Q: The target is cysteine dioxygenase, with this sequence: METLINDLRIFTEQNFPVNKVTPYLRSLDLQKEQLEKYCYFNRDFYTRNLVHKEKGFELMVVCWSPGQKAPIHGHEGEKCWARIQKGSLQVCNYKEISSDPMNLDLVDRVLAKKGYLDGPADIHSVENISNDIAVSLHVYASPFDSCDIYDMETGVKNRIQLQYHSMFGKLC

The starting design is a 79-residue minibinder: SKKNREEFEENFEKLAKVMKKIYDVVMKKARAAGGLSEAGKKAKAMKTVARNLIYYPYMREKELREEFLEKFEKYLEEN

Predicted complex (target, then binder):
Amino acid sequence: METLINDLRIFTEQNFPVNKVTPYLRSLDLQKEQLEKYCYFNRDFYTRNLVHKEKGFELMVVCWSPGQKAPIHGHEGEKCWARIQKGSLQVCNYKEISSDPMNLDLVDRVLAKKGYLDGPADIHSVENISNDIAVSLHVYASPFDSCDIYDMETGVKNRIQLQYHSMFGKLC
Amino acid sequence: SKKNREEFEENFEKLAKVMKKIYDVVMKKARAAGGLSEAGKKAKAMKTVARNLIYYPYMREKELREEFLEKFEKYLEEN
């Protein structure tokens, strides 16, 4: 993890240039042992497990038991990448056409498998539609503590305060 | 936790308004589809509400979520 963290510090100084960061993250070769201590699963919900946080970026591991979903949400205008490390995740990306009334167009739907890189993401949903666990690695080009969630069926947009399930390998 | 309890208390009515919209959509669809008793439709709508509470991190504590659902039933009666 130290090499990855140091490289992300270099990208911070460059303001996370998409044309350099995207190929770098796509080509990552992380070993299972490097992720293991951050992998916590919960029966009822997916987990956000903080690996490293500093002013310029945030690095997380997200763990998904079967059927778990992150609803449609935004990223506060920050550059965010998600790389599938284990299993598969259905990723849907949206474009906001209007806010009131809420109108989001589905831009892309993919069943993302190990090695797939989603990003830089704006408005998306992520769901483990498989019968196996999934793990994803997330890089935020700047930390944020809250985001909007979108419910297309009701037309409601609401704000949530984000929480970590674990930090630095230890449950919160 | 104390932080989650505070967020629950500060935001109950805001979240209840959101959950009522979800509840009402499920009830409307269930009535149009037919086949369930009135109690069965309400149970389906409450189950959907309970599932959506998981998207709010402070509602991931089971005790707070159960308390929300009890207060939400009263909220629905009173609007």

Where does it sit?

A: Along the target's strands and loops from I149 to Q163, and against its loop residues F45, Y46 and P71. All structures and outcomes here are computed predictions, untested by experiment. Each mutant is compared with the parent sequence, meaning the best design so far.

Q: True or false: the binder swap Y56→M strengthens binding.

A: False; predicted binding gets weaker. The loop tyrosine lies against target I149 and I160 and hydrogen-bonds to N158, whereas methionine reaches only I160. A flexible chain probably covers this patch less well than a ring. Y56 stays.

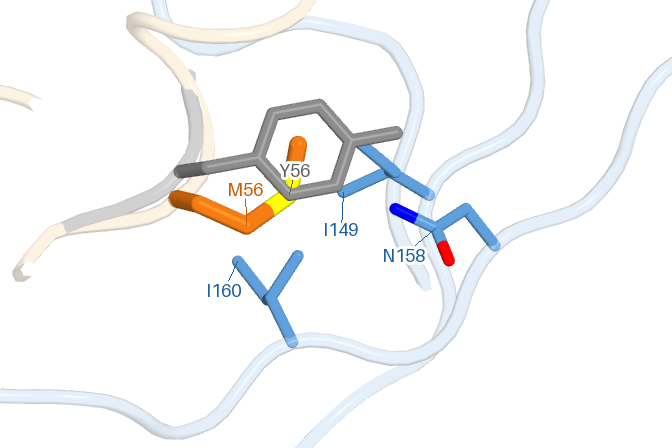
Y56→M beside target I149, N158 and I160, with the old side chain gray, the new one orange and target residues blue. Only one of the repeated predictions is pictured each time, with dashes for its possible hydrogen bonds; the text follows the consensus of the predictions, so the two can differ.

Q: Is I22→Y/Y55→N an improvement over the parent sequence?

A: Yes, a predicted improvement, and both swaps carry forward. In helix 1, Y22 keeps isoleucine's contact with target T154 and also touches D151, hydrogen-bonding to it. In helix 2, N55 meets target P71 as tyrosine does. The added bond may help, but neither swap is isolated.

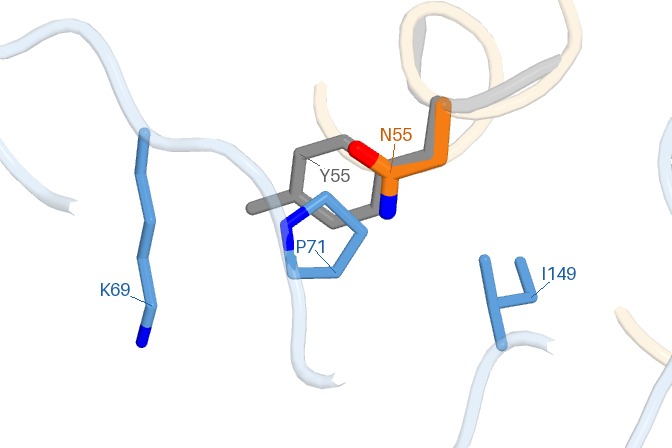
Y55→N near target K69, P71 and I149.

Q: Say whether K21→N/Y22→L raises binding.

A: It doesn't; it lowers predicted binding. Both positions still touch target T154, but the shorter N21 loses target V156, and L22, lacking a hydroxyl, loses target D151. Either loss could matter, and neither swap is kept.

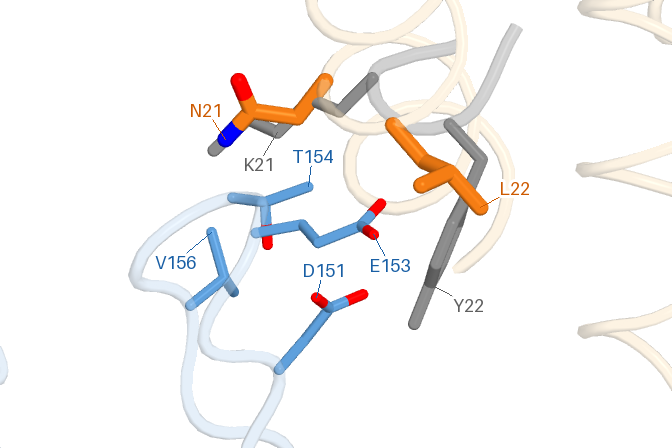
K21→N/Y22→L beside target D151, E153, T154 and V156.

Q: State how K21→R/Y56→A alters the interaction.

A: The modelled interaction is greatly diminished. Alanine gives up the ring's contacts with target I149, N158 and I160, while position 21 trades target T154 and V156 for a hydrogen bond to the K157 backbone. The binder also shifts. The missing ring is a plausible cause, though arginine may contribute.

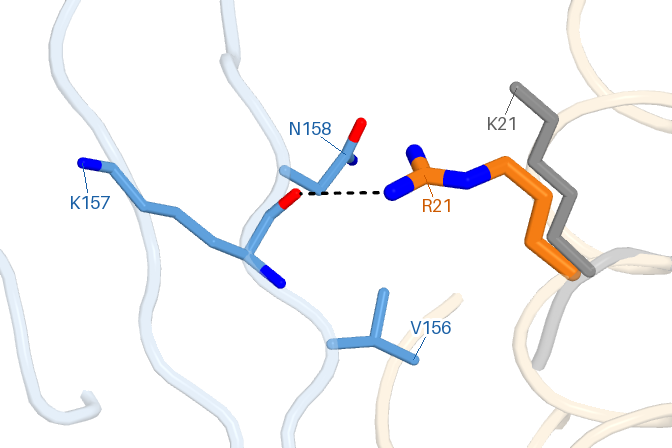
K21→R near target V156, K157 and N158, with the old binder overlaid on the new pose.

Q: Describe how the N4→D mutant binds compared with the parent sequence.

A: It is predicted to bind more weakly. In helix 1, N4 hydrogen-bonds to target Q163; aspartate, whose side chain cannot donate such a bond, makes no lasting contact. The binder moves, and its Y56 loses target I149 and N158, so the cost may be partly indirect.

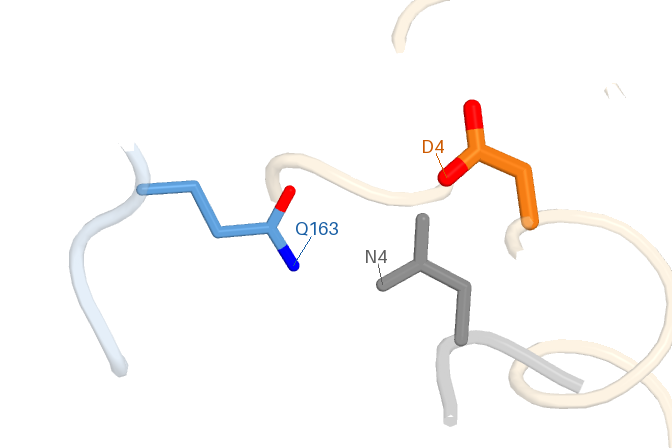
N4→D near target Q163.

Q: Assess whether V18→Q damages binding.

A: It doesn't; predicted binding improves, and this becomes the parent sequence. Valine in helix 1 rests against target V156. The longer, polar glutamine lies against target N158 and hydrogen-bonds to the R159 backbone, while its own backbone bonds to N158. Binder K21 gains bonds to target K157 and N158. This network apparently outweighs losses elsewhere, including binder K29's salt bridge to target E153.

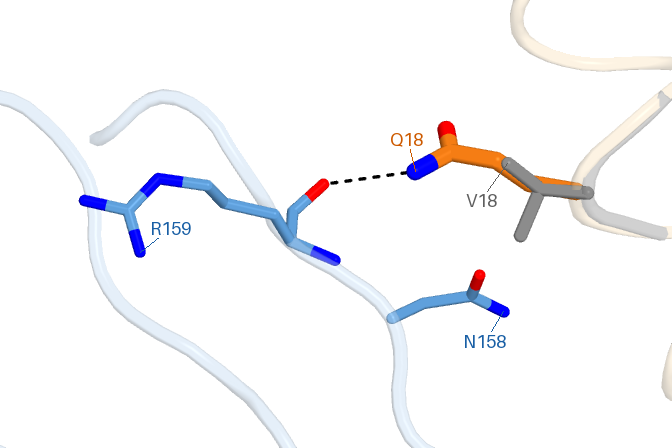
V18→Q beside target N158 and R159, with the old binder overlaid on the new pose.

Q: True or false: T48→K/P57→L strengthens binding.

A: False; computed binding gets much weaker. T48 in helix 2 only grazes the target, whereas lysine forms salt bridges with target D151 and E153. However, binder R51 and N52 lose their bonds to D151. In the loop, L57 keeps proline's contact with target Q163. Competition for D151 or lost loop rigidity could be responsible.

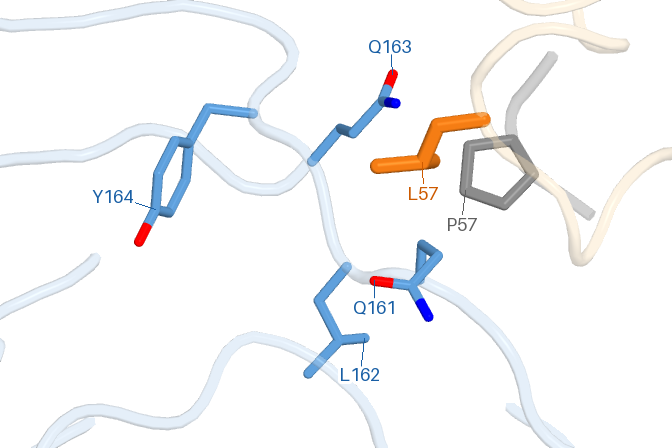
P57→L beside target Q161, L162, Q163 and Y164.

Q: Is N55→T an improvement over the parent sequence?

A: No, it's predicted to be a large step backward. Asparagine touches target P71 and I149; threonine touches I160 instead. The earlier tyrosine also reaches P71, so that contact may matter, and threonine's branching near the backbone may suit the helix poorly.

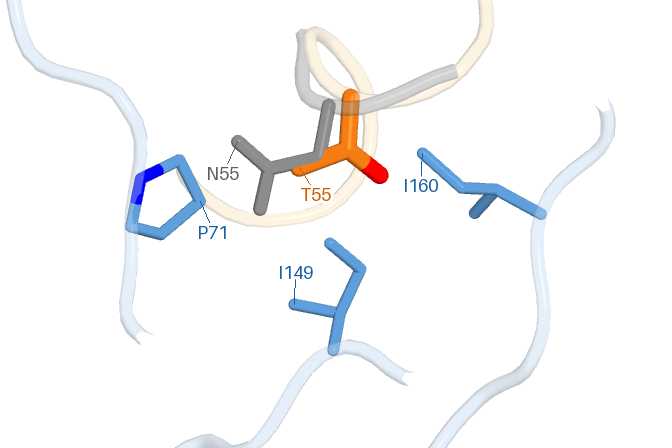
N55→T among target P71, I149 and I160.

Q: Say whether V25→A/N55→T raises binding.

A: It doesn't; it sharply lowers modelled binding. T55 again exchanges target P71 and I149 for I160. In helix 1, the smaller A25 keeps target T154 but loses V156. Since N55→T alone is very costly, alanine's effect is unclear.

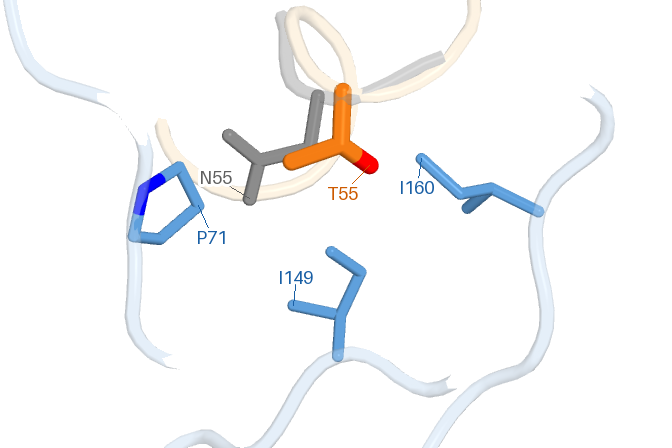
The N55→T swap of this mutant, with target P71, I149 and I160.

Q: How does E7→D/R51→Y alter the interaction?

A: The predicted interaction is diminished. D7 in helix 1 preserves the hydrogen bond to target Q163. In helix 2, uncharged Y51 cannot replace arginine's salt bridges with target D151 and E153, and binder N52 loses D151 too. Lost charge pairing seems the likelier cause, though it isn't isolated.

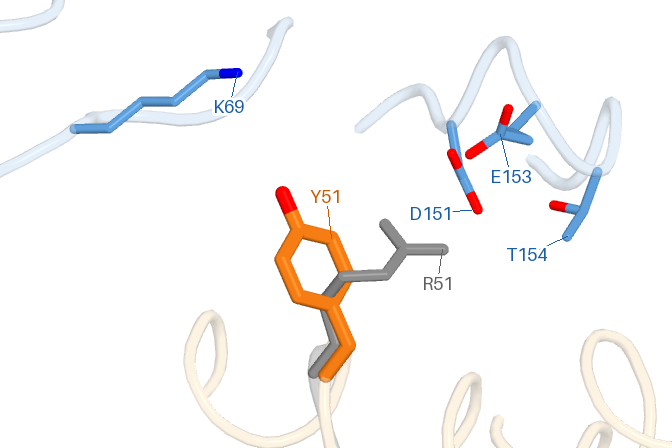
R51→Y near target K69, D151, E153 and T154.

Q: Describe how R60→S binds compared with the parent sequence.

A: It is expected to bind far more weakly. The loop arginine leans against target F45 and hydrogen-bonds to the Y46 backbone. Serine is probably too short to do this, but the mutant cannot be placed reliably, so its contacts are unknown.

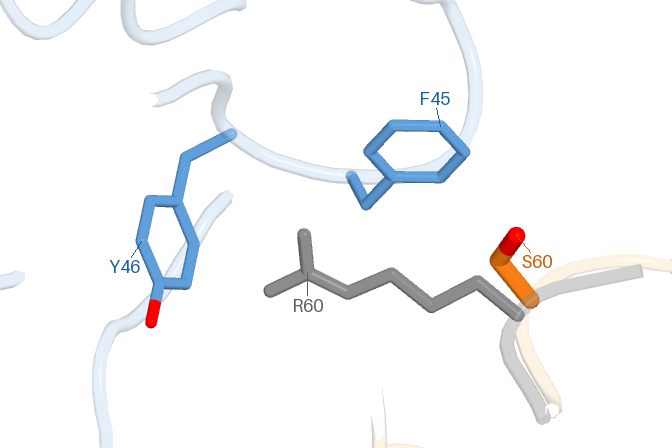
R60→S near target F45 and Y46, with the mutant overlaid on the parent's pose.

Q: Assess whether N52→A/P57→G damages binding.

A: It does; predicted binding suffers badly. Alanine in helix 2 loses the hydrogen bond to target D151, and glycine loses proline's contact with target Q163. Binder R51 also releases D151. Binder Y56 gains contacts, but these apparently cannot offset the missing ones or a possibly looser loop.

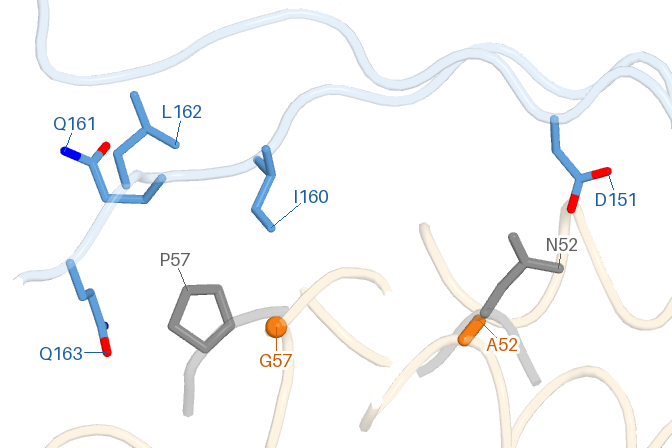
N52→A/P57→G with target D151, I160, Q161, L162 and Q163.

Q: True or false: Q18→E/R51→M strengthens binding.

A: False; modelled binding gets weaker. E18 still touches target N158 but lacks glutamine's hydrogen bonds to it and the R159 backbone. Neutral M51 forfeits the salt bridges to target D151 and E153. Similar length seems no substitute for polar pairing, though the swaps' effects can't be separated.

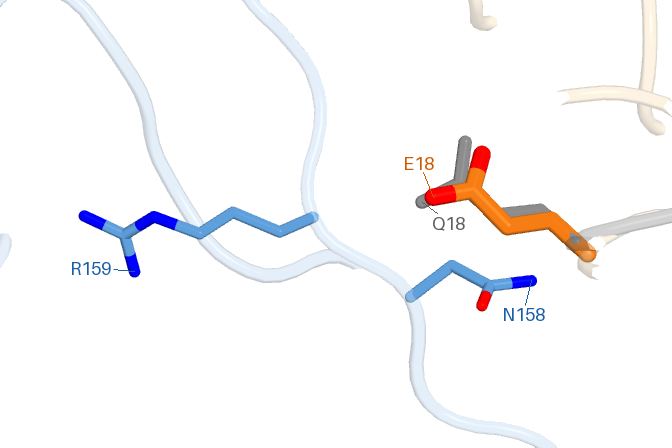
Q18→E beside target N158 and R159.

Q: Is I54→V/Y56→F an improvement over the parent sequence?

A: Yes, a predicted improvement, and both swaps are kept. In this parent, Y56 touches only target I160; phenylalanine also meets I149 and N158. Position 54 in helix 2 makes no consistent target contact either way. The ring may settle better without its hydroxyl, though valine could help indirectly.

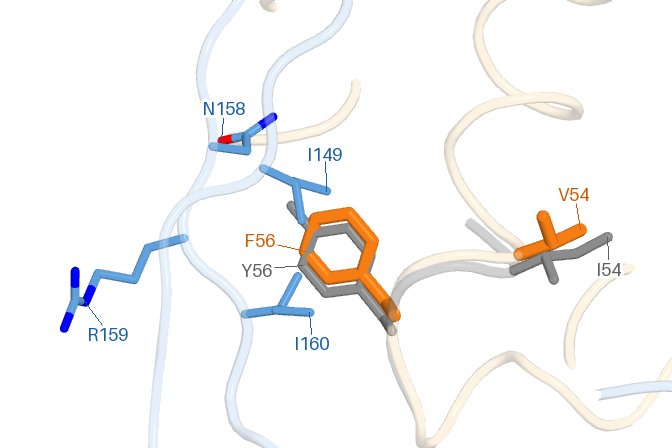
I54→V/Y56→F with target I149, N158, R159 and I160.

Q: Say whether L69→Y raises binding.

A: It doesn't; predicted binding is about flat, so L69 stays. Neither side chain engages the target from helix 3. Some contacts change elsewhere, with binder F56 losing target I149 and N158, but they don't explain the level result.

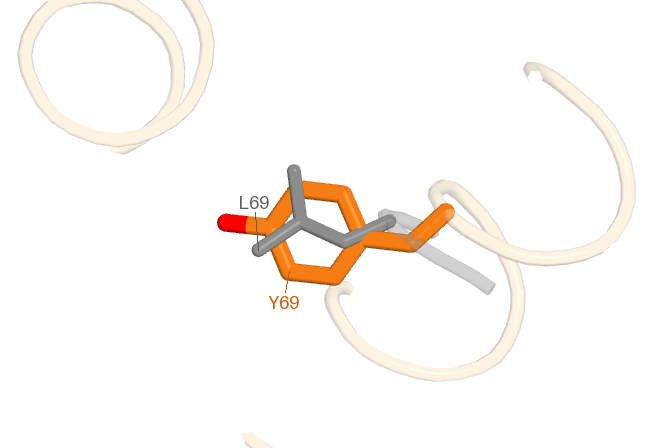
L69→Y, with no target residue close enough to draw.

Q: Which design is best overall?

A: The one carrying V18→Q/I22→Y/I54→V/Y55→N/Y56→F. It is predicted to bind far better than the start, with a confidently modelled interface. Its sequence is: SKKNREEFEENFEKLAKQMKKYYDVVMKKARAAGGLSEAGKKAKAMKTVARNLVNFPYMREKELREEFLEKFEKYLEEN

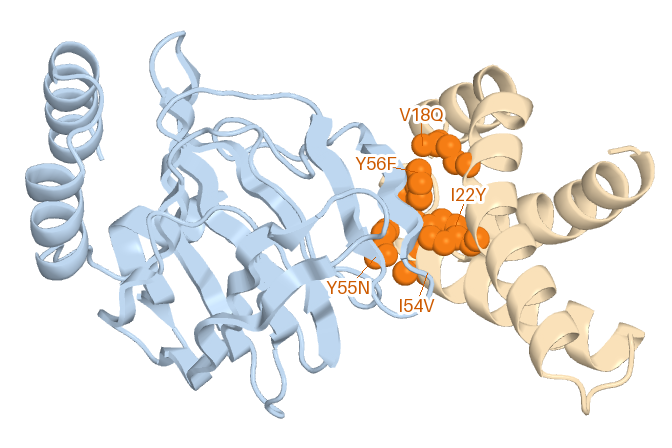
The final complex, with the target pale blue, the binder pale orange and side chains that differ from the start as orange spheres.

Q: What does this target want from a binder?

A: The predictions favor hydrogen bonds from binder Q18, K21 and Y22 to the target's K157–R159 strand, with binder V25 covering target T154 and V156. The target's acidic D151 and E153 suit a positive residue at binder position 51, supported by N52. Binder N55 sits against target P71, and an aromatic ring at 56, phenylalanine in the best design, covers target I149 and I160. Binder E7 and P57 meet target Q163, while the long R60 reaches target F45 and Y46.

On the binder, the predictions disfavor aspartate at 4, threonine at 55, methionine at 56 and serine at 60. Less certainly, because those swaps come in pairs, they argue against neutralizing R51, replacing P57 or adding lysine at 48.